# Shaping a minibinder against an HTH cro/C1-type domain-containing protein

The target was an HTH cro/C1-type domain-containing protein, with this sequence: MALTRSFKHSIAERAERDPAFSQALLDEAATLFLNGEPEMSRIILRDLVNATVGFEALARETARPSKSLHRMLSAHGNPSMDNLAAIFAAIRVQLGVAIEVRAVPAH

The starting design was an 84-residue minibinder: SLKAAQFLIRFFLVGMKVSAMLGDGFDELLEVMLNSLLESFKNDPKISKMLKKYAKKIRKFFKKTGDPKKTYEFAKKLYKKEFV

This is the structural model for those sequences.
Amino acid sequence: MALTRSFKHSIAERAERDPAFSQALLDEAATLFLNGEPEMSRIILRDLVNATVGFEALARETARPSKSLHRMLSAHGNPSMDNLAAIFAAIRVQLGVAIEVRAVPAH
Amino acid sequence: SLKAAQFLIRFFLVGMKVSAMLGDGFDELLEVMLNSLLESFKNDPKISKMLKKYAKKIRKFFKKTGDPKKTYEFAKKLYKKEFV
């Protein structure tokens, strides 16, 4: 368990101190979701919330209890589309970015 | 379990992809994540052996090329061959 914490902590630590890393990680979270990997996307989003906006601020911005948001981004989470959109918005606004996507040929 | 290893390797690959795009700190993150991946499965002899082989090949490739993006692509291809 300590090793799993260390593993995830290395990405979160980098994201906290490096805005460019956080931006690229946000891009990847969106990419994962859109390509059918929602569990991995939720784990990345949880780390981004912790590294950027924080769950208390997210709760205020979304008008949702912090406990509900934690559950949404857990291993067993299933956030609604609107809730997921609000979470992405809070992170991107904190980072000062917008996300643009385009479909490309699969390889 | 193999499923657990696959999931953690995919998380590792996310970290490597993002770090390779930025180009700074790739070597540090690579070592931290590879060491953590190996430690996570130290008590599973079969998975640990597979992961040691995986890590060794990636370290060798990065040492030879010095190229974060090529190393990420190599690690992704190797994952598909060895674990999928």

The site was a mostly helical, hydrophobic surface formed by target F7, I11, F21, L25, M40, I43 and I44, bordered by the charged R14, E28, E37 and D47. The binder laid its first helix across it, supported by the following loop and second helix.

Every structure here was predicted, and every binding outcome was inferred from those structures rather than measured. Each mutant was compared with the parent, meaning the best design up to that point.

## The first helix and the loop beyond it

The first mutant, V14->T, was predicted to bind more weakly. Binder V14 rested against target I44, and threonine kept that contact. The two side chains have similar shapes, so the likely cost was putting a hydroxyl where a methyl had met a greasy surface.

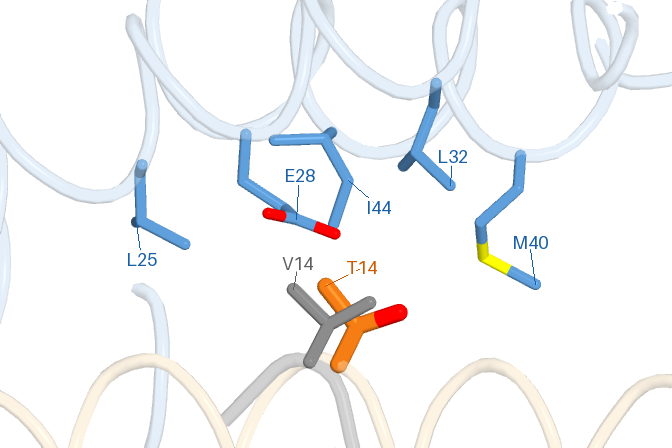
V14->T, with the old side chain in gray, the new one in orange, and target residues including E28, M40 and I44 in blue. Only one of the repeated predictions is pictured each time, with dashes for its possible hydrogen bonds; the text counts only contacts that most of the models share.

With L22->F, predicted affinity rose. This binder loop residue had covered target A20 and F21, and the ring reached A24 as well. The broader hydrophobic contact apparently outweighed the loss of a backbone hydrogen bond from binder D24 to target R14. This mutant became the parent.

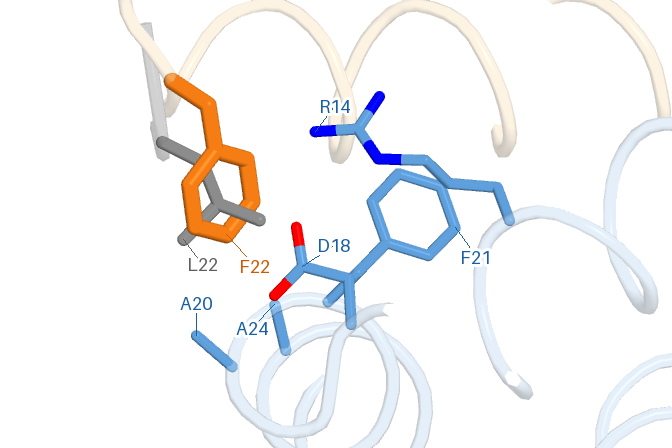
L22->F beside target A20, F21 and A24.

F11->R came out behind in the prediction. Binder F11 had sat among target F7, K8, I11, M40, I43 and I44. Arginine formed a salt bridge with target D47, but gave up K8, I11 and I44 and brought its positive charge near R46. The new ion pair probably could not repay the lost packing.

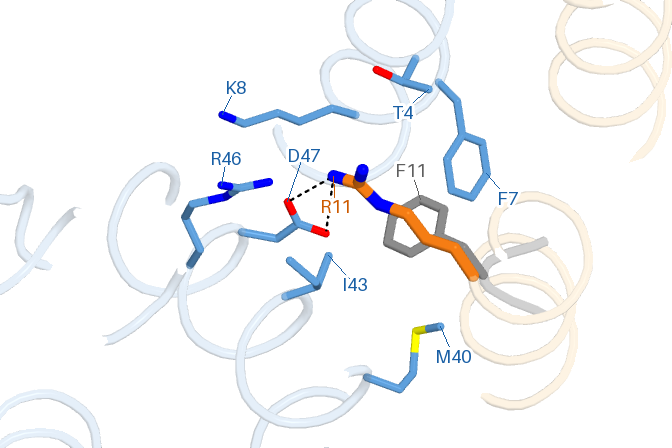
F11->R among target F7, M40, I43, R46 and D47.

For F7->I + V14->T, predicted binding was greatly reduced. Binder F7 had lain across target E39, M40 and I43, whereas isoleucine only grazed E39 and M40. Binder T14 kept target I44 and exchanged M40 for E28. Thinner hydrophobic cover may have compounded the cost of threonine, though neither swap was tried alone on this parent.

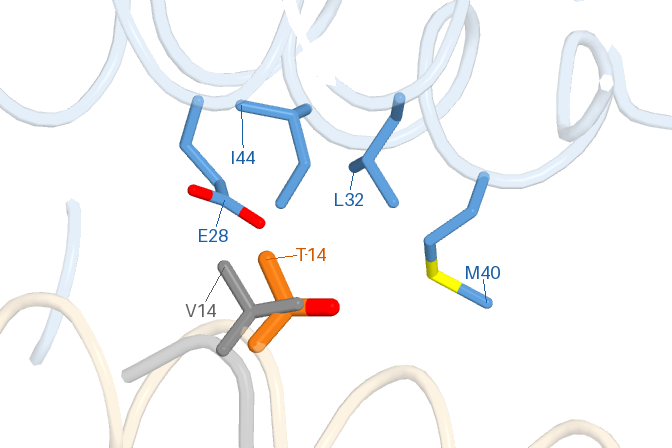
The V14->T swap of this pair, near target E28, L32, M40 and I44.

F12->Y lowered predicted affinity. Either ring at binder position 12 leaned on target F7. Nearby, binder F11 lost target I11, while other contacts appeared, including the hydrogen bond from binder D24 to target R14. These mixed changes offered no clear explanation.

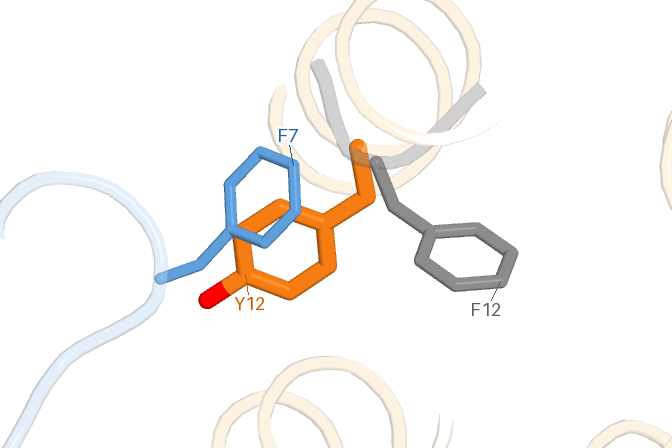
F12->Y next to target F7.

## The rim and the second helix

R10->A + D24->Y + V32->H was predicted to bind much more weakly. Alanine removed binder R10's salt bridge to target E37 and most of its contact with M40. In the binder loop, Y24 settled against target R14, which aspartate had only skimmed, and hydrogen-bonded to D18. Binder position 32 stayed at the fringe of target S10. The missing salt bridge was a plausible cause, but the swaps could not be separated.

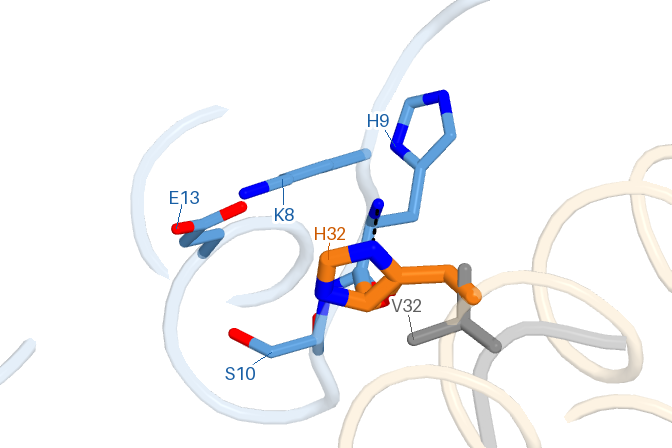
The V32->H swap of this mutant, near target K8, H9, S10 and E13.

Predicted affinity also fell with R10->F + S36->D. Binder F10 touched target L32, E37 and M40, but could not pair with the charge on E37. On the second helix, binder D36 kept serine's contact with target F7 and added a hydrogen bond to its backbone. Those gains may have been worth less than the salt bridge.

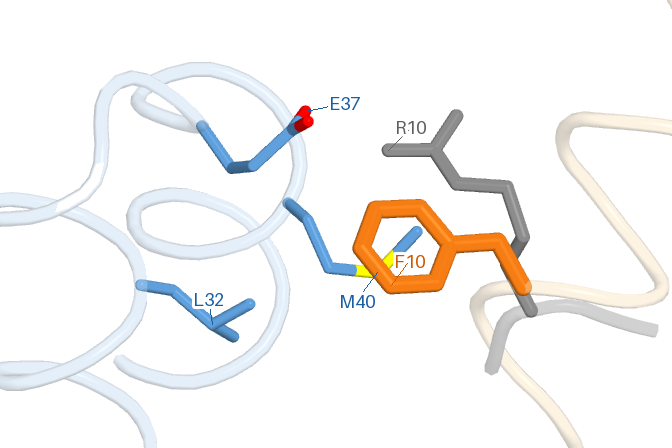
The R10->F swap against target L32, E37 and M40.

## The central face of the first helix

F11->R + V14->T + K81->E finished behind the parent in the prediction. Binder R11 again paired with target D47 and let go of I11 and I44, this time close to the like charges of both K8 and R46. Binder T14 held target I44 but lost M40. Position 81, on the binder's fourth helix, had no lasting target contact in either form. Reduced hydrophobic packing was again a reasonable reading.

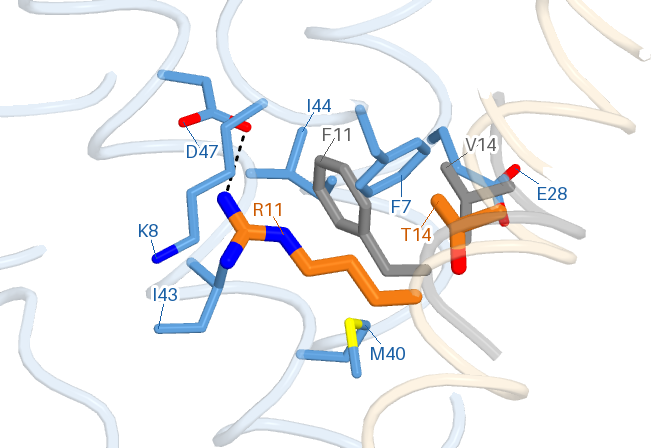
F11->R + V14->T among target K8, M40, I43, I44 and D47.

F11->R + G15->F was predicted to bind far more tightly. Binder G15, with no side chain, had scarcely reached target I11. Phenylalanine filled that space, meeting target F7, I11, L25, I44 and D47. Binder R11 made its salt bridge to target D47, still near R46, and also reached M1 and L3 at the start of the target chain.

Because F11->R alone had set this same parent back, the difference could be traced to G15->F. The ring apparently took over target I11 and I44, which arginine had vacated. Whether arginine was needed for the gain remained open, since G15->F was never tried alone. Both swaps were carried forward.

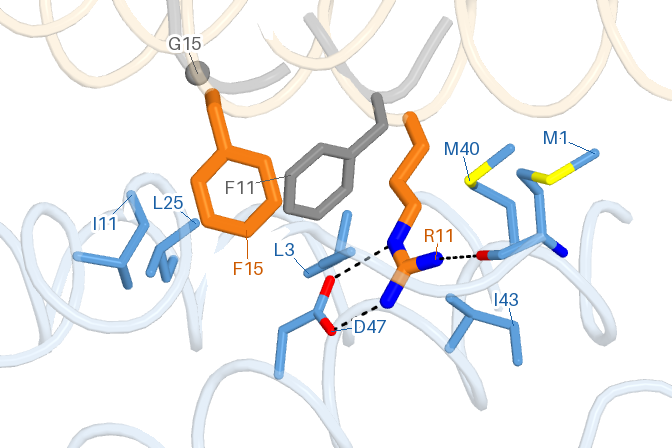
F11->R + G15->F with target M1, L3, I11, L25, M40, I43 and D47.

Predicted binding was improved by F7->T + F12->Y + S19->L. Threonine at binder position 7 largely withdrew from target E39, M40 and I43, and binder Y12 kept target F7 but lost L3. Binder L19 pressed against target F21, which serine had hardly reached. Elsewhere, binder F15 also gained target F21, and binder D24 formed a salt bridge with target R14.

Better burial of target F21 was an appealing explanation, but no single swap could claim the gain, and F12->Y had earlier been unfavorable alone. The triple mutant became the parent.

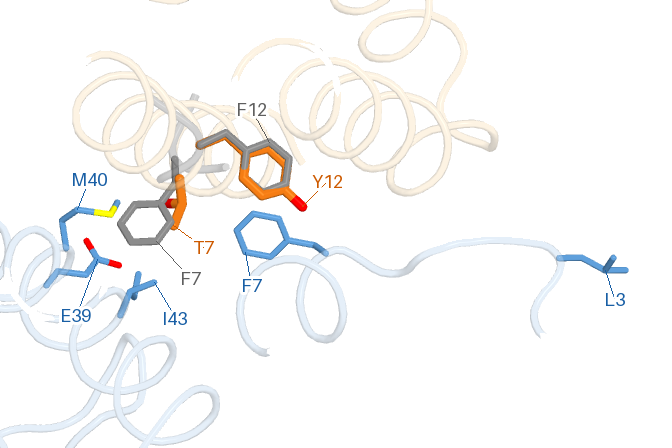
F7->T + F12->Y near target L3, F7, E39, M40 and I43.

With R11->H + F15->A, predicted affinity fell sharply. Histidine kept a hydrogen bond to target D47 in place of the salt bridge. Alanine still touched target F7 and I11, but was too short for F21, L25, I44 and D47. The mutant probably suffered from a hollowed hydrophobic center, weaker charge pairing, or both.

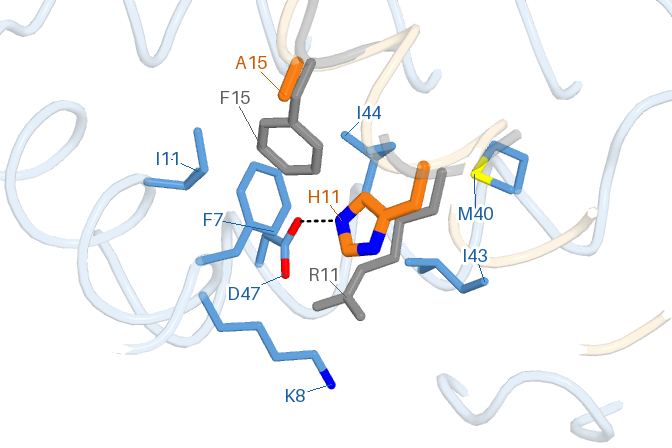
R11->H + F15->A among target F7, I11, I44 and D47.

## The flanks of the first helix

R10->V + Y12->M was predicted to bind more weakly. Valine preserved the contact with target M40 but not the salt bridge to E37, and methionine lost tyrosine's steady hold on target F7. Either loss could have mattered. Every mutant lacking binder R10 had now ranked lower, although each carried other swaps too.

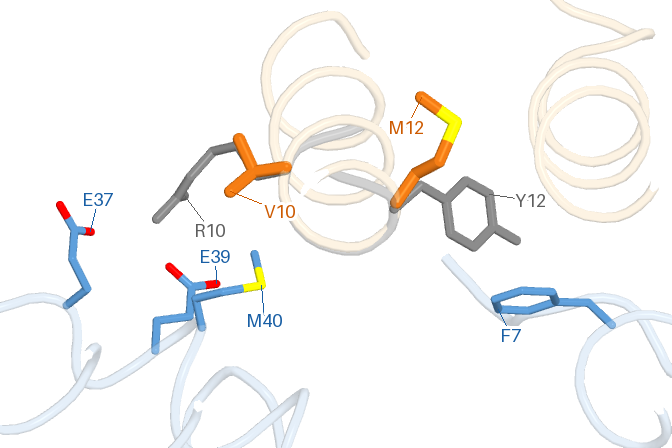
R10->V + Y12->M with target F7, E37, E39 and M40.

T7->I left predicted binding essentially unchanged. Both side chains only brushed target E39, M40 and I43. With so little contact, it seemed to matter little whether the binder offered a polar or a nonpolar branched residue here.

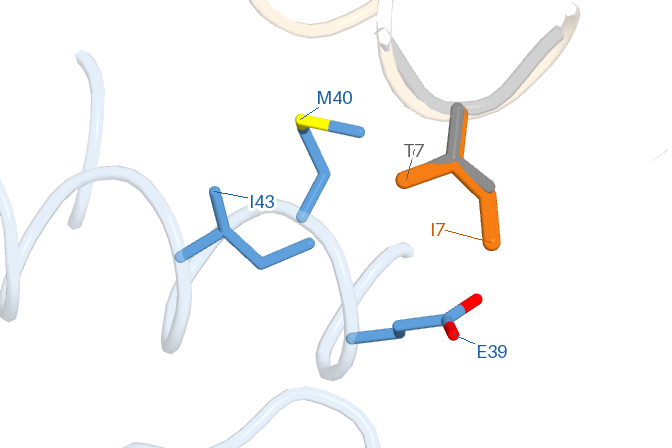
T7->I beside target E39, M40 and I43.

## The patch around target F21

F15->Q + V18->R + L29->Y came out far behind in the prediction. In the parent, binder F15 filled the center of the site, V18 covered target F21, A24, L25 and E28, and binder L29 met target I11. The mutant could not be placed reliably on the target, so it had no new contacts to interpret. Putting polar and charged groups into a largely hydrophobic interface was a likely cause.

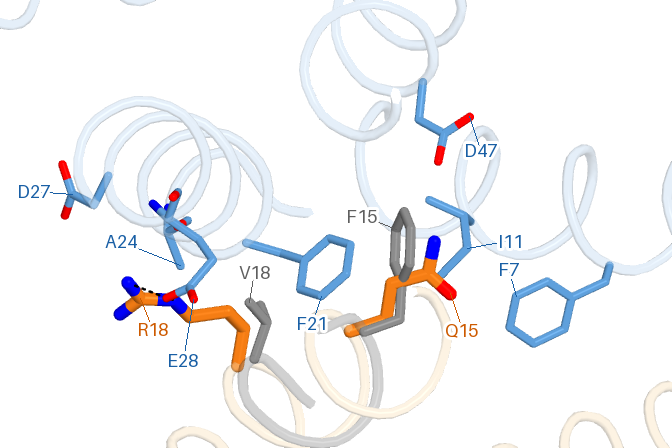
F15->Q + V18->R with target residues including I11, F21, A24 and E28.

Predicted binding was reduced by F22->W. Tryptophan kept target A20 and A24 but lost F21, and the salt bridge between binder D24 and target R14 disappeared. Taken with the original leucine, this suggested a matter of fit: phenylalanine spanned the whole patch, while the smaller and larger side chains each missed part of it.

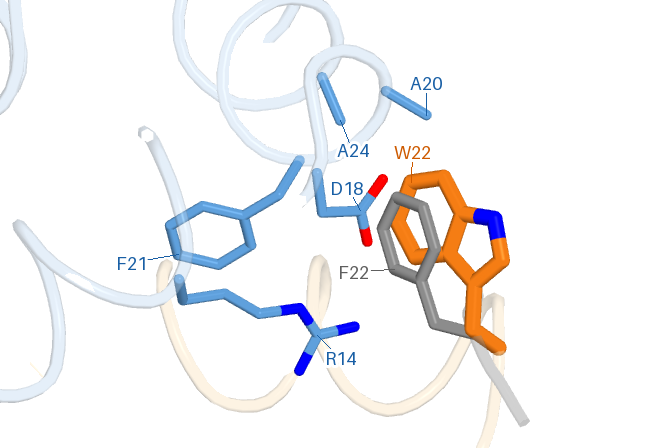
F22->W near target R14, A20, F21 and A24.

## Around target I44 and D47

R11->Y + Y12->F brought a drop in predicted affinity. Binder Y11 added contact with target I44 and hydrogen-bonded to D47, but could not form arginine's salt bridge. Binder position 12 stayed on target F7, while binder F15 lost target F21 and D47. Since phenylalanine had earlier been preferred at 12, suspicion fell on position 11, though this pair did not isolate it.

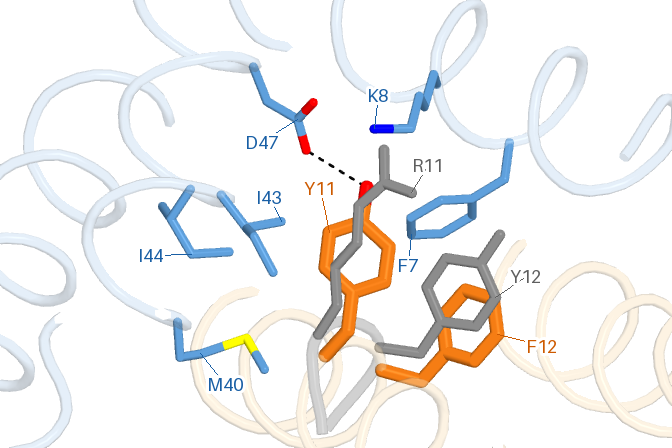
R11->Y + Y12->F among target F7, M40, I43, I44 and D47.

F15->Y came out about level with the parent in the prediction. Tyrosine kept phenylalanine's contacts and added a hydrogen bond to target D47, while binder V18 lost target A24. The ring seemed to be what counted, with the new bond perhaps just repaying the cost of burying a hydroxyl. The parent kept F15.

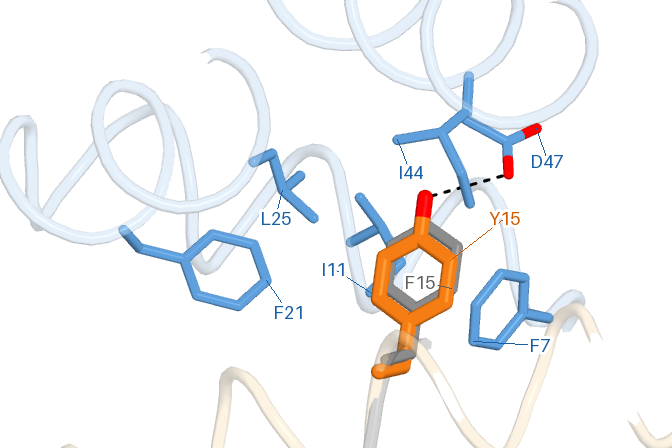
F15->Y surrounded by target F7, I11, F21, L25, I44 and D47.

V14->M was predicted to bind far more weakly. Methionine kept target E28 and I44 and extended to L32, but its neighbor, binder F15, lost target F21 and I44. Binder R11 also shifted from target F7 toward M1 and L3. The longer side chain may have crowded the interface and unseated the ring. Valine thus outperformed both a polar lookalike and a larger hydrophobic residue.

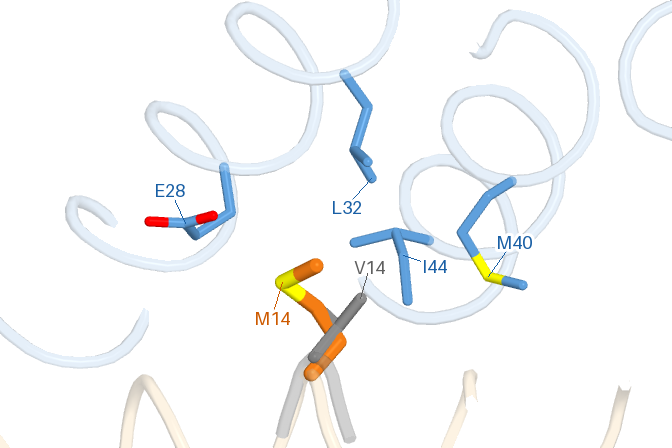
V14->M beside target E28, L32, M40 and I44.

## The whole interface

The best design carried F7->T + F11->R + F12->Y + G15->F + S19->L + L22->F. It was predicted to bind far more tightly than the start, and its interface was modelled with confidence.

Its sequence was: SLKAAQTLIRRYLVFMKVLAMFGDGFDELLEVMLNSLLESFKNDPKISKMLKKYAKKIRKFFKKTGDPKKTYEFAKKLYKKEFV

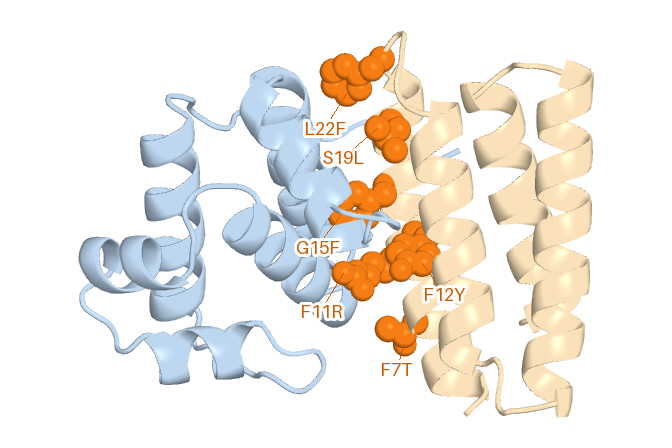
The final complex, with the target in pale blue, the binder in pale orange, and side chains that differ from the start as orange spheres.

So what did this target want from a binder? Above all, the predictions favored an aromatic ring at binder position 15, phenylalanine or tyrosine, filling the space among target F7, I11, L25 and I44. Beside it they favored a small, nonpolar valine at 14, and in the loop a phenylalanine at 22. Binder V18 and L19 completed the cover of target F21, though neither was tested alone. An aromatic residue at binder position 12 maintained contact with target F7, while binder position 7 accepted threonine or isoleucine equally in the final setting.

Around that center, the favored design paired opposite charges: binder R10 with target E37, binder K17 with target E28, and binder D24 with target R14. Binder R11 paired with target D47, but appeared in an improved design only once position 15 was filled.

The predictions argued against polarity or extra length at binder position 14 and against tryptophan at 22. They also disfavored combinations that removed R10, stripped the ring from 15, or put charge into the hydrophobic center.